# Reading side-chain changes in an antibody Fv against ThiS

The target is the sulfur carrier protein ThiS from Fusobacterium: MKIILNGVEEEIEKEIILKEFIEKTSIEKNITLSGAVVLINDNLIKKDNWQDVTIKENDVVEVLVFVSGG

The starting Fv, with VH and VL each numbered sequentially: VH: QVQLQQSGPRLVRPSQTLSLTCAISGDSVTKPYARWSWIRQSPSRGLEWLGRTSLNKEPANYYAVSVKSRITVNPDTSRNQFTLQLNSVTPEDTALYYCARGGTKKEGYHAFDYWGQGTLVTVSS VL: QSALTQPASVSGSPGQSITISCTGTSSNIGYENYISWYQQHPDKAPKVLLYDVSKRPSGVSSRFSGSKSGNTASLTISGLQAEDQADYHCSSFTEDLTYVFGGGTKLTVL

Co-folded model of the target and the binder:
Amino acid sequence: MKIILNGVEEEIEKEIILKEFIEKTSIEKNITLSGAVVLINDNLIKKDNWQDVTIKENDVVEVLVFVSGG
Amino acid sequence: QVQLQQSGPRLVRPSQTLSLTCAISGDSVTKPYARWSWIRQSPSRGLEWLGRTSLNKEPANYYAVSVKSRITVNPDTSRNQFTLQLNSVTPEDTALYYCARGGTKKEGYHAFDYWGQGTLVTVSS
Amino acid sequence: QSALTQPASVSGSPGQSITISCTGTSSNIGYENYISWYQQHPDKAPKVLLYDVSKRPSGVSSRFSGSKSGNTASLTISGLQAEDQADYHCSSFTEDLTYVFGGGTKLTVL
């Protein structure tokens, strides 16, 4: 199934809890996402709600992190 | 080819509501990851982002703090357009108003790749 | 006042290189790499030159380049040409999920 992640089309196997998605992405990309801000379909999802939200087909997901420099 | 065509009044009296429309051709107001913004320009303040709407799978709206109490940006899927309403205007709201598209992956997710022609709105008695 | 600080004007001769700075804070320029630059000729709408600090849309000359260090972004125009005479604006996405612009820089080509 297909989603858009930070403007790039991504393939995921199935619907996934947002918190799990963030944890898997953190591991796969070897980056810390603990301070990340997450938007799904341009709506902010507060960190306390990440385990209550499921990423579905054709969702537009944006994960924003504080960058340490260029 | 994407085009943004603006319409609306050019003169508004103080305390009234400024209403502008941006018609979209060559694209859809519901386009995935597109964000539809209003931006204004004045000689004293330069470019100033006012707010945006998006309507991917569900509506989302964000507004600049300076106008948040007075502004509404609405999509209109039946006419493939979006609108600006700015309440209680003063002469300080006199500016050249642009609509703009952003959020597409080709021209940067947080850049504005297409702009309307601009509408000069004068607020005076 | 503009949230991002740009010089009011800059000038250069044909063939030279010039740089326009755009300074903000950790809440905007320093937050992410979502920084863009726009060229605006008289009586025209702005046109995007750079996005994501340094990326050029299709059709934009490689004479335009961008960089960022800390809370300052820079636009460099090499090989100045007469048609580069215009206003230049920087923009940044912010941690409040909004956008801010610089005050603009008028480039004069002598």

Every complex described here is a computer model, and every outcome is a prediction drawn from such models rather than a measurement.

## The loops around ThiS Glu62 and the target's C-terminus

Design 1, VH Tyr33Trp + VH Arg52Ile + VL Glu32Ser, scores far below the start, which remains the running best. In the start, VH Tyr33 rests against ThiS Ile4 and Val60, VH Arg52 forms a salt bridge with ThiS Asp42, and VL Glu32 hydrogen-bonds to the backbone of ThiS Val65. The variant cannot be placed reliably on the target, so its contacts are unknown. A lost charge pair or an oversized ring could be responsible, but neither is tested alone.

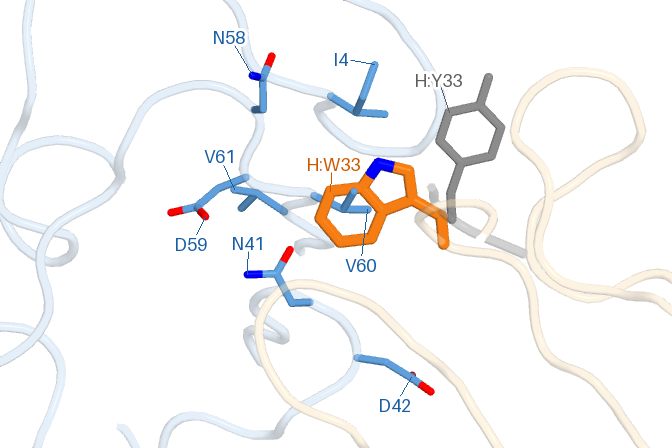
VH Tyr33Trp laid onto the starting pose, with the old side chain gray, the new one orange, and ThiS residues including Ile4 and Val60 blue. These views use one predicted model apiece and draw its polar contacts as dashes; some don't hold up in repeat predictions, and the text doesn't count them.

Design 2, VH Lys105Gly + VH Tyr109Arg + VL Tyr31Arg, is expected to be a stronger binder and becomes the running best. VH Tyr109 lies against ThiS Gly7 and Glu62, whereas the arginine meets ThiS Asn6 and forms a salt bridge with Glu62. VH Gly105 only grazes ThiS Gly7, and VL Arg31 loses a backbone hydrogen bond to ThiS Val67. Nearby, VH Tyr33 gains a hydrogen bond to ThiS Glu62. Pairing this acid with a positive charge is a plausible source of the gain, though the three changes share the credit.

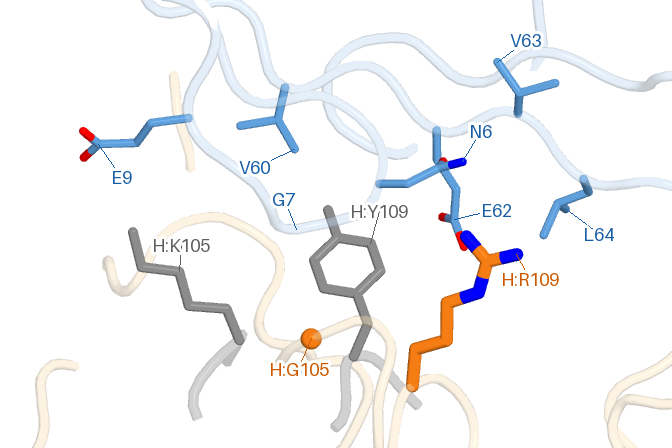
VH Tyr109Arg + VH Lys105Gly beside ThiS Asn6, Gly7 and Glu62.

Design 3, VH Tyr33Phe, scores level with the running best and is not kept. Phenylalanine preserves the ring's contacts with ThiS Asn6, Gly7, Val60 and Glu62, but lacks the hydroxyl that bonds to Glu62. That hydrogen bond seems to add little, perhaps because the acid already has other partners.

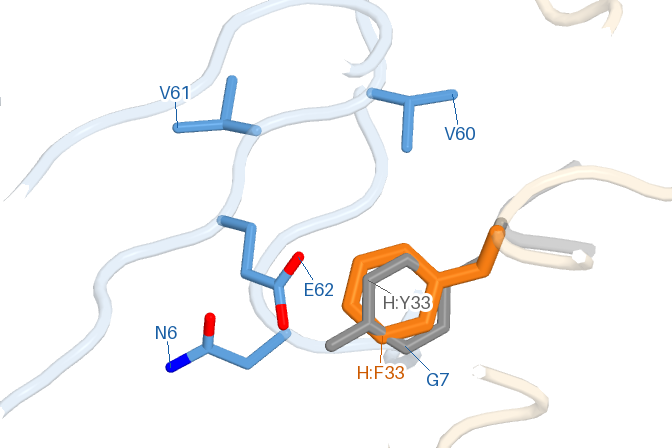
VH Tyr33Phe among ThiS Asn6, Gly7, Val60 and Glu62.

With VH Lys106Glu + VL Tyr34Ala, design 4 leaves the prediction about where it was, and design 2 stays. VH residue 106 only skims the target with either charge. Alanine gives up VL Tyr34's contacts with ThiS Leu64 and Phe66 and its bond to the Val65 backbone, while VL Glu32 trades ThiS Phe66 for Val67. The contacts do not explain why these losses cost so little.

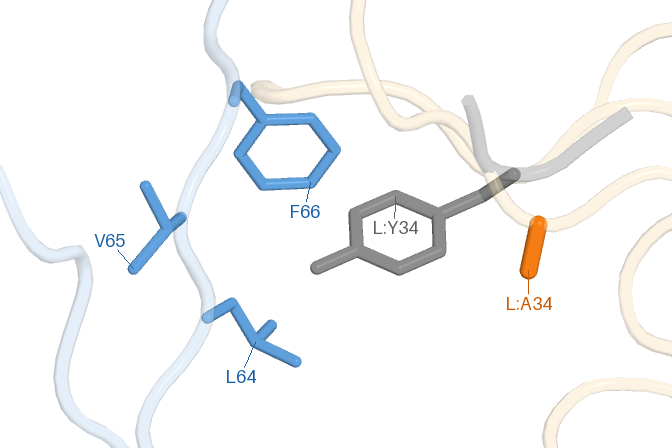
VL Tyr34Ala next to ThiS Leu64, Val65 and Phe66.

The calculation has no clear preference for design 5, VH Arg35Tyr + VL Arg31Thr, so neither change is retained. VH Arg35 forms salt bridges with ThiS Asp42 and Glu62; tyrosine instead leans on the first and hydrogen-bonds to the second. VL Thr31 touches ThiS Val67 and restores the backbone bond to it. A loss and a gain may cancel here, or both changes may be neutral.

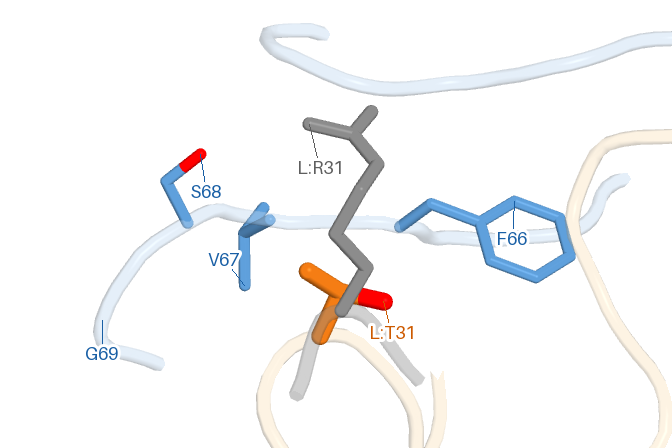
VL Arg31Thr alongside ThiS Phe66, Val67 and Ser68.

## CDR-H2, CDR-L3 and their neighbors

Design 6, VH Glu58Asp + VH Arg109His, is disfavored by the calculation relative to design 2. VH Glu58 touches ThiS Asn41, but aspartate, one methylene shorter, makes no lasting contact. Histidine, shorter than arginine and mostly uncharged, loses both ThiS Asn6 and the salt bridge to Glu62. Reduced reach at either site could account for the decline.

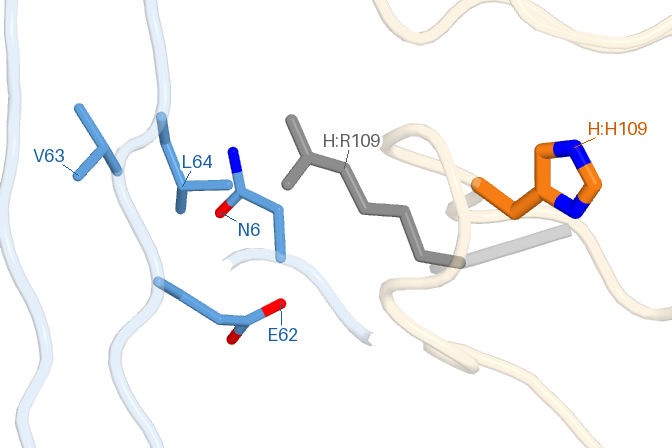
VH Arg109His near ThiS Asn6 and Glu62.

Design 7, VH Lys57Leu + VH Lys106Gln + VL Glu95Ile, is expected to be a much weaker binder than the running best. No dependable complex emerges, leaving only the old contacts as clues. VH Lys106 hardly reaches the target and VL Glu95 rests on ThiS Phe66, while VH Lys57 forms a salt bridge with ThiS Asp59 and bonds to the backbone of ThiS Glu57. Leucine's side chain can do neither, which makes it the leading suspect.

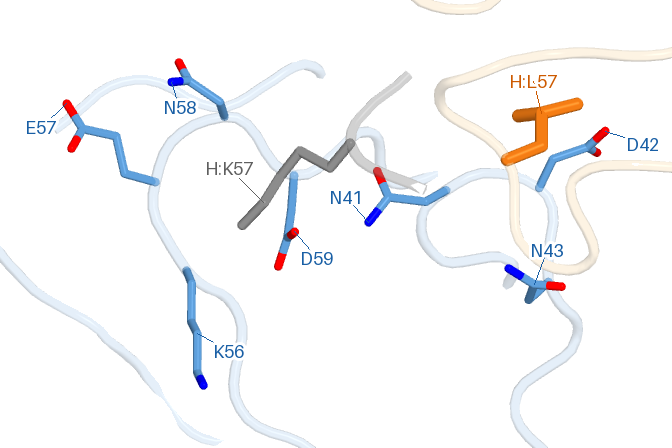
VH Lys57Leu laid onto the pose of design 2, near ThiS Glu57, Asn58 and Asp59.

VL Glu95Ile alone, in design 8, scores about the same as the running best and is set aside. Isoleucine keeps the contact with ThiS Phe66 and adds Val37, a reasonable hydrophobic match that brings no evident benefit. Since this change is tolerated, the collapse of design 7 more likely comes from its VH changes.

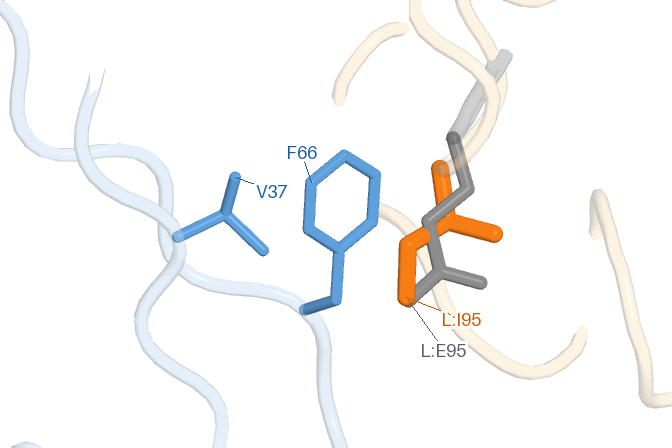
VL Glu95Ile with ThiS Val37 and Phe66.

Design 9, VL Glu95Ile + VL Leu97Met, also ties with design 2, which stays in place. The isoleucine again meets ThiS Val37 and Phe66. VL Leu97 touches ThiS Leu39, and the longer, flexible methionine reaches Leu64 as well. Touching more nonpolar residues does not by itself improve predicted binding.

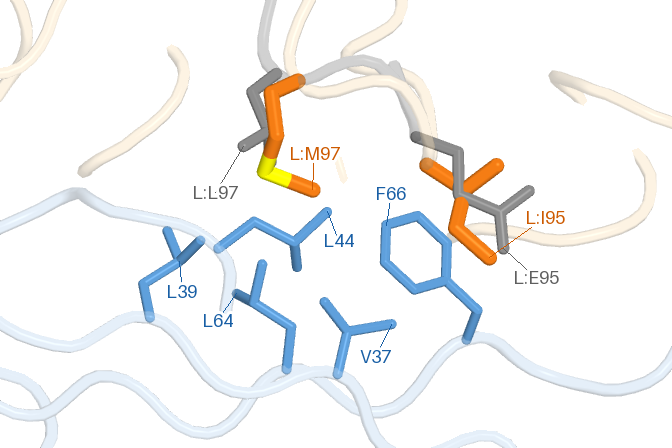
VL Glu95Ile + VL Leu97Met facing ThiS Val37, Leu39, Leu64 and Phe66.

Design 10, VH Tyr33Arg + VH Lys57His + VL Phe93Ile, scores far below the running best. VH Arg33 keeps only ThiS Gly7 among the tyrosine's partners, and VH His57 loses all the lysine's steady contacts, including the salt bridge to ThiS Asp59. VL Ile93 still touches ThiS Leu64, but the Fv shifts, bringing VH Leu55 against ThiS Asp42 and Val60. A second large drop involving VH Lys57 suggests that it anchors the pose, although other changes accompany it both times.

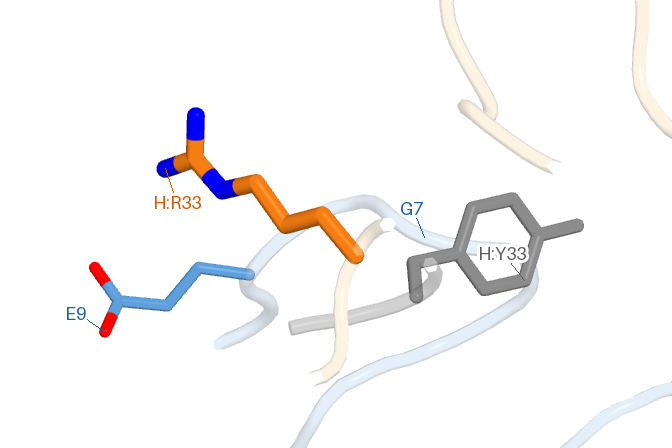
VH Tyr33Arg near ThiS Gly7 and Glu9, with the old binder laid onto the new pose.

For design 11, VH Asn56Gly + VL Glu95Ile, the expectation is weaker binding than design 2. The isoleucine makes the same contacts as when it is neutral alone, which points to the glycine. It removes VH Asn56's contact with ThiS Val60, and VH Tyr33 also loses ThiS Asn6, Gly7 and its bond to Glu62. Lost packing or a more flexible CDR-H2 may be the cause.

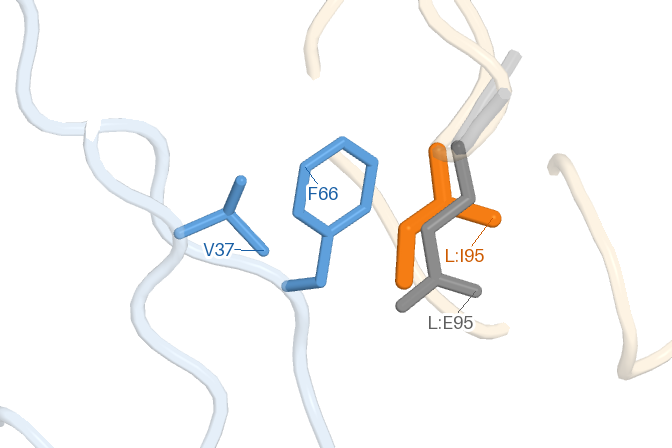
VL Glu95Ile in design 11, beside ThiS Val37 and Phe66.

Design 12, VH Ala60Gln, is neither favored nor disfavored, and the alanine stays. Glutamine keeps the contact with ThiS Asp42 and adds a hydrogen bond to ThiS Asn43, while VH Tyr33 loses its bond to ThiS Glu62. A new surface hydrogen bond often just replaces one to water, which may explain the flat result.

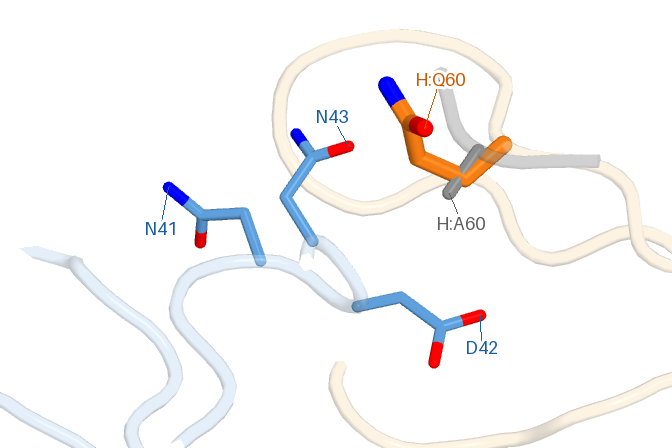
VH Ala60Gln by ThiS Asn41, Asp42 and Asn43.

## CDR-L1 and the VH loops

Design 13, VL Arg31Pro + VL Glu32Ser, scores above design 2 and takes over as the running best. VL Arg31 only brushes the target's C-terminal stretch, whereas proline sits against ThiS Phe66 and makes a backbone-to-backbone hydrogen bond with Val67. Serine touches ThiS Phe66 as the glutamate does. Proline's ring may steady the loop against this stretch, but its effect is not separated from serine's, and the same backbone bond brings no net gain in design 5.

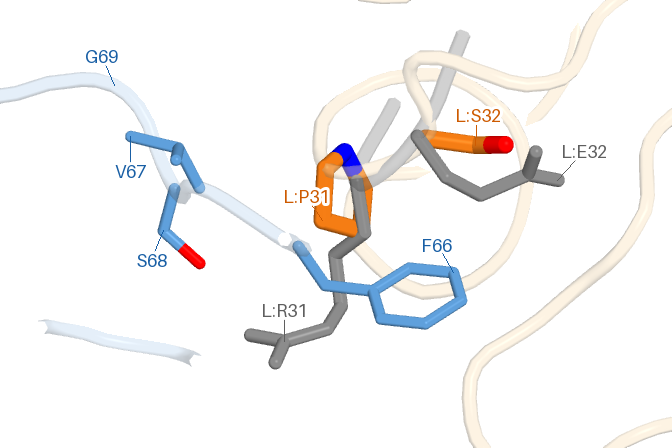
VL Arg31Pro + VL Glu32Ser along ThiS Phe66, Val67 and Ser68.

Design 14, VH Glu58Gln + VH Arg109His, comes out even with design 13 and is not adopted. Glutamine loses VH Glu58's hydrogen bond to ThiS Asn41, and histidine reduces the salt bridge with ThiS Glu62 to a faint contact. The contacts do not explain the tie. It does caution against calling VH Arg109 essential, and hints that the aspartate matters in design 6, although the backgrounds differ.

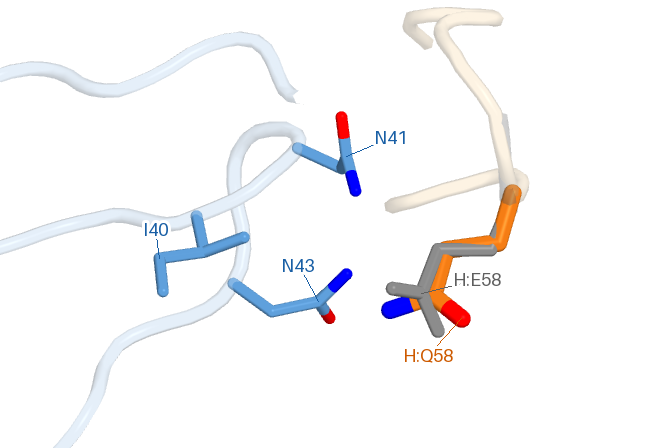
VH Glu58Gln close to ThiS Asn41 and Asn43.

Design 15, VH Tyr33Gly, is favored by the calculation and becomes the running best. The tyrosine contacts ThiS Asn6, Gly7, Val60 and Glu62, while glycine scarcely reaches Val60. This single change earns the credit, yet its own contacts cannot explain the gain. Removing the ring may relieve crowding or let the loop relax. Consistent with that idea, VH Arg109 now hydrogen-bonds to both the side chain and the backbone of ThiS Asn6.

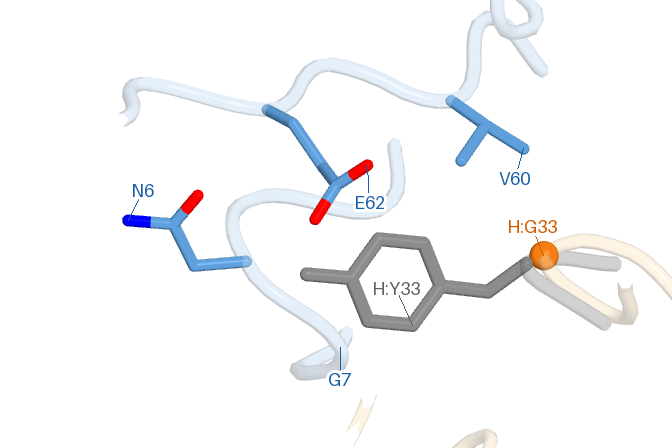
VH Tyr33Gly opposite ThiS Asn6, Gly7, Val60 and Glu62.

Design 16, VH Lys106Leu + VH Arg109Glu + VL Pro31Arg, scores below design 15. Leucine loses VH Lys106's contact with ThiS Val8, and glutamate loses the arginine's bonds to ThiS Asn6 and Glu62. VL Arg31 keeps the backbone bond to ThiS Val67 here, so the visible losses lie in VH. Repulsion between VH Glu109 and ThiS Glu62 could explain why an acid seems less acceptable than histidine, though that change is not isolated.

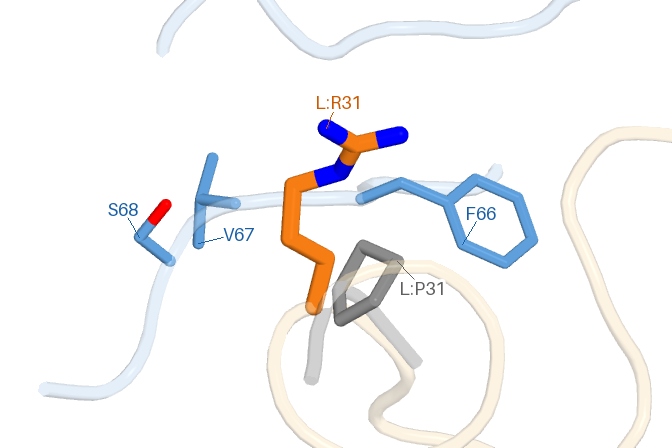
VL Pro31Arg against ThiS Phe66, Val67 and Ser68.

## The surfaces around ThiS Phe66 and Asp42

VL Glu95Ser, design 17, makes no appreciable difference to the prediction, and design 15 stays. Serine touches ThiS Phe66 just as glutamate does. Elsewhere, VH Tyr62 gains a bond to the backbone of ThiS Leu44, and VL Asn33 loses one to that of ThiS Val65. With acidic, hydrophobic and small polar residues faring alike, VL position 95 appears permissive.

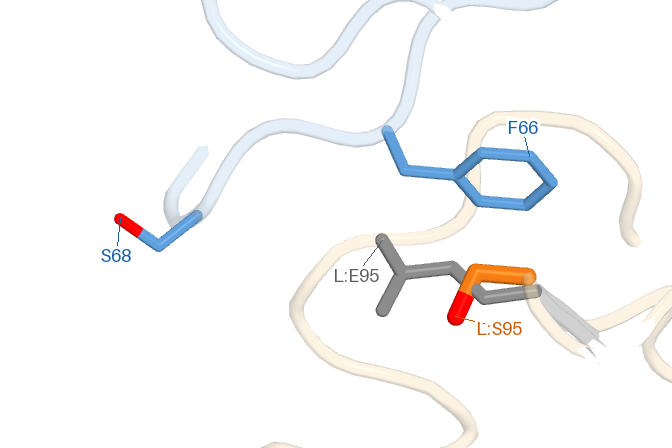
VL Glu95Ser near ThiS Phe66 and Ser68.

Design 18, VH Pro32Val + VH Ser54Leu, is expected to bind about as well as the running best and is not carried forward. Valine firms up proline's marginal contact with ThiS Ile4. Leucine gives up serine's hydrogen bond to ThiS Asp42 but lies against both Asn41 and Asp42, and neighboring CDR-H2 contacts rearrange. Added packing may offset the lost polar interactions.

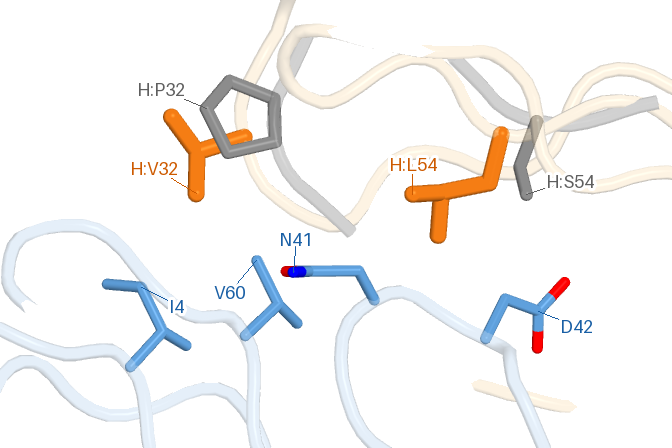
VH Pro32Val + VH Ser54Leu with ThiS Ile4, Asn41, Asp42 and Val60.

## The whole interface

Design 15 is the best overall and scores far above the start, with a confidently modeled interface. It carries VH Tyr33Gly + VH Lys105Gly + VH Tyr109Arg + VL Tyr31Pro + VL Glu32Ser.

Its sequence: VH: QVQLQQSGPRLVRPSQTLSLTCAISGDSVTKPGARWSWIRQSPSRGLEWLGRTSLNKEPANYYAVSVKSRITVNPDTSRNQFTLQLNSVTPEDTALYYCARGGTGKEGRHAFDYWGQGTLVTVSS VL: QSALTQPASVSGSPGQSITISCTGTSSNIGPSNYISWYQQHPDKAPKVLLYDVSKRPSGVSSRFSGSKSGNTASLTISGLQAEDQADYHCSSFTEDLTYVFGGGTKLTVL

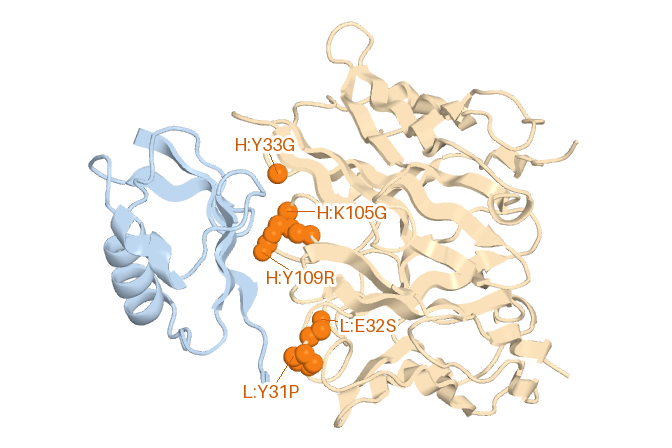
The final complex, with ThiS pale blue, the Fv pale orange, and side chains that differ from the start as orange spheres.

The predictions favor a VH that meets the target's acids with positive charges and hydrogen-bond donors. VH Lys57 pairs with ThiS Asp59, VH Arg52 with ThiS Asp42, VH Arg109 with ThiS Glu62, and VH Arg35 with both of the latter acids. VH Ser54, Tyr62 and His110 add hydrogen bonds. Not every charge looks indispensable, since designs with VH Tyr35 or His109 can hold level. Close by, glycine is preferred to tyrosine at VH 33, while asparagine appears preferable to glycine at VH 56.

In VL, they favor nonpolar packing and backbone hydrogen bonds along ThiS Leu64 to Val67. VL Pro31 with Ser32 suits this stretch, VL Tyr34 and Phe93 cover ThiS Leu64 and Phe66, and VL Leu97 meets ThiS Leu39. Extra hydrophobic contact from VL 95 or 97 brings no predicted gain.

The calculations argue against replacing VH Lys57 or Arg52, shortening VH Glu58, or placing an acid at VH 109, although each of these warnings rests on designs with several changes at once.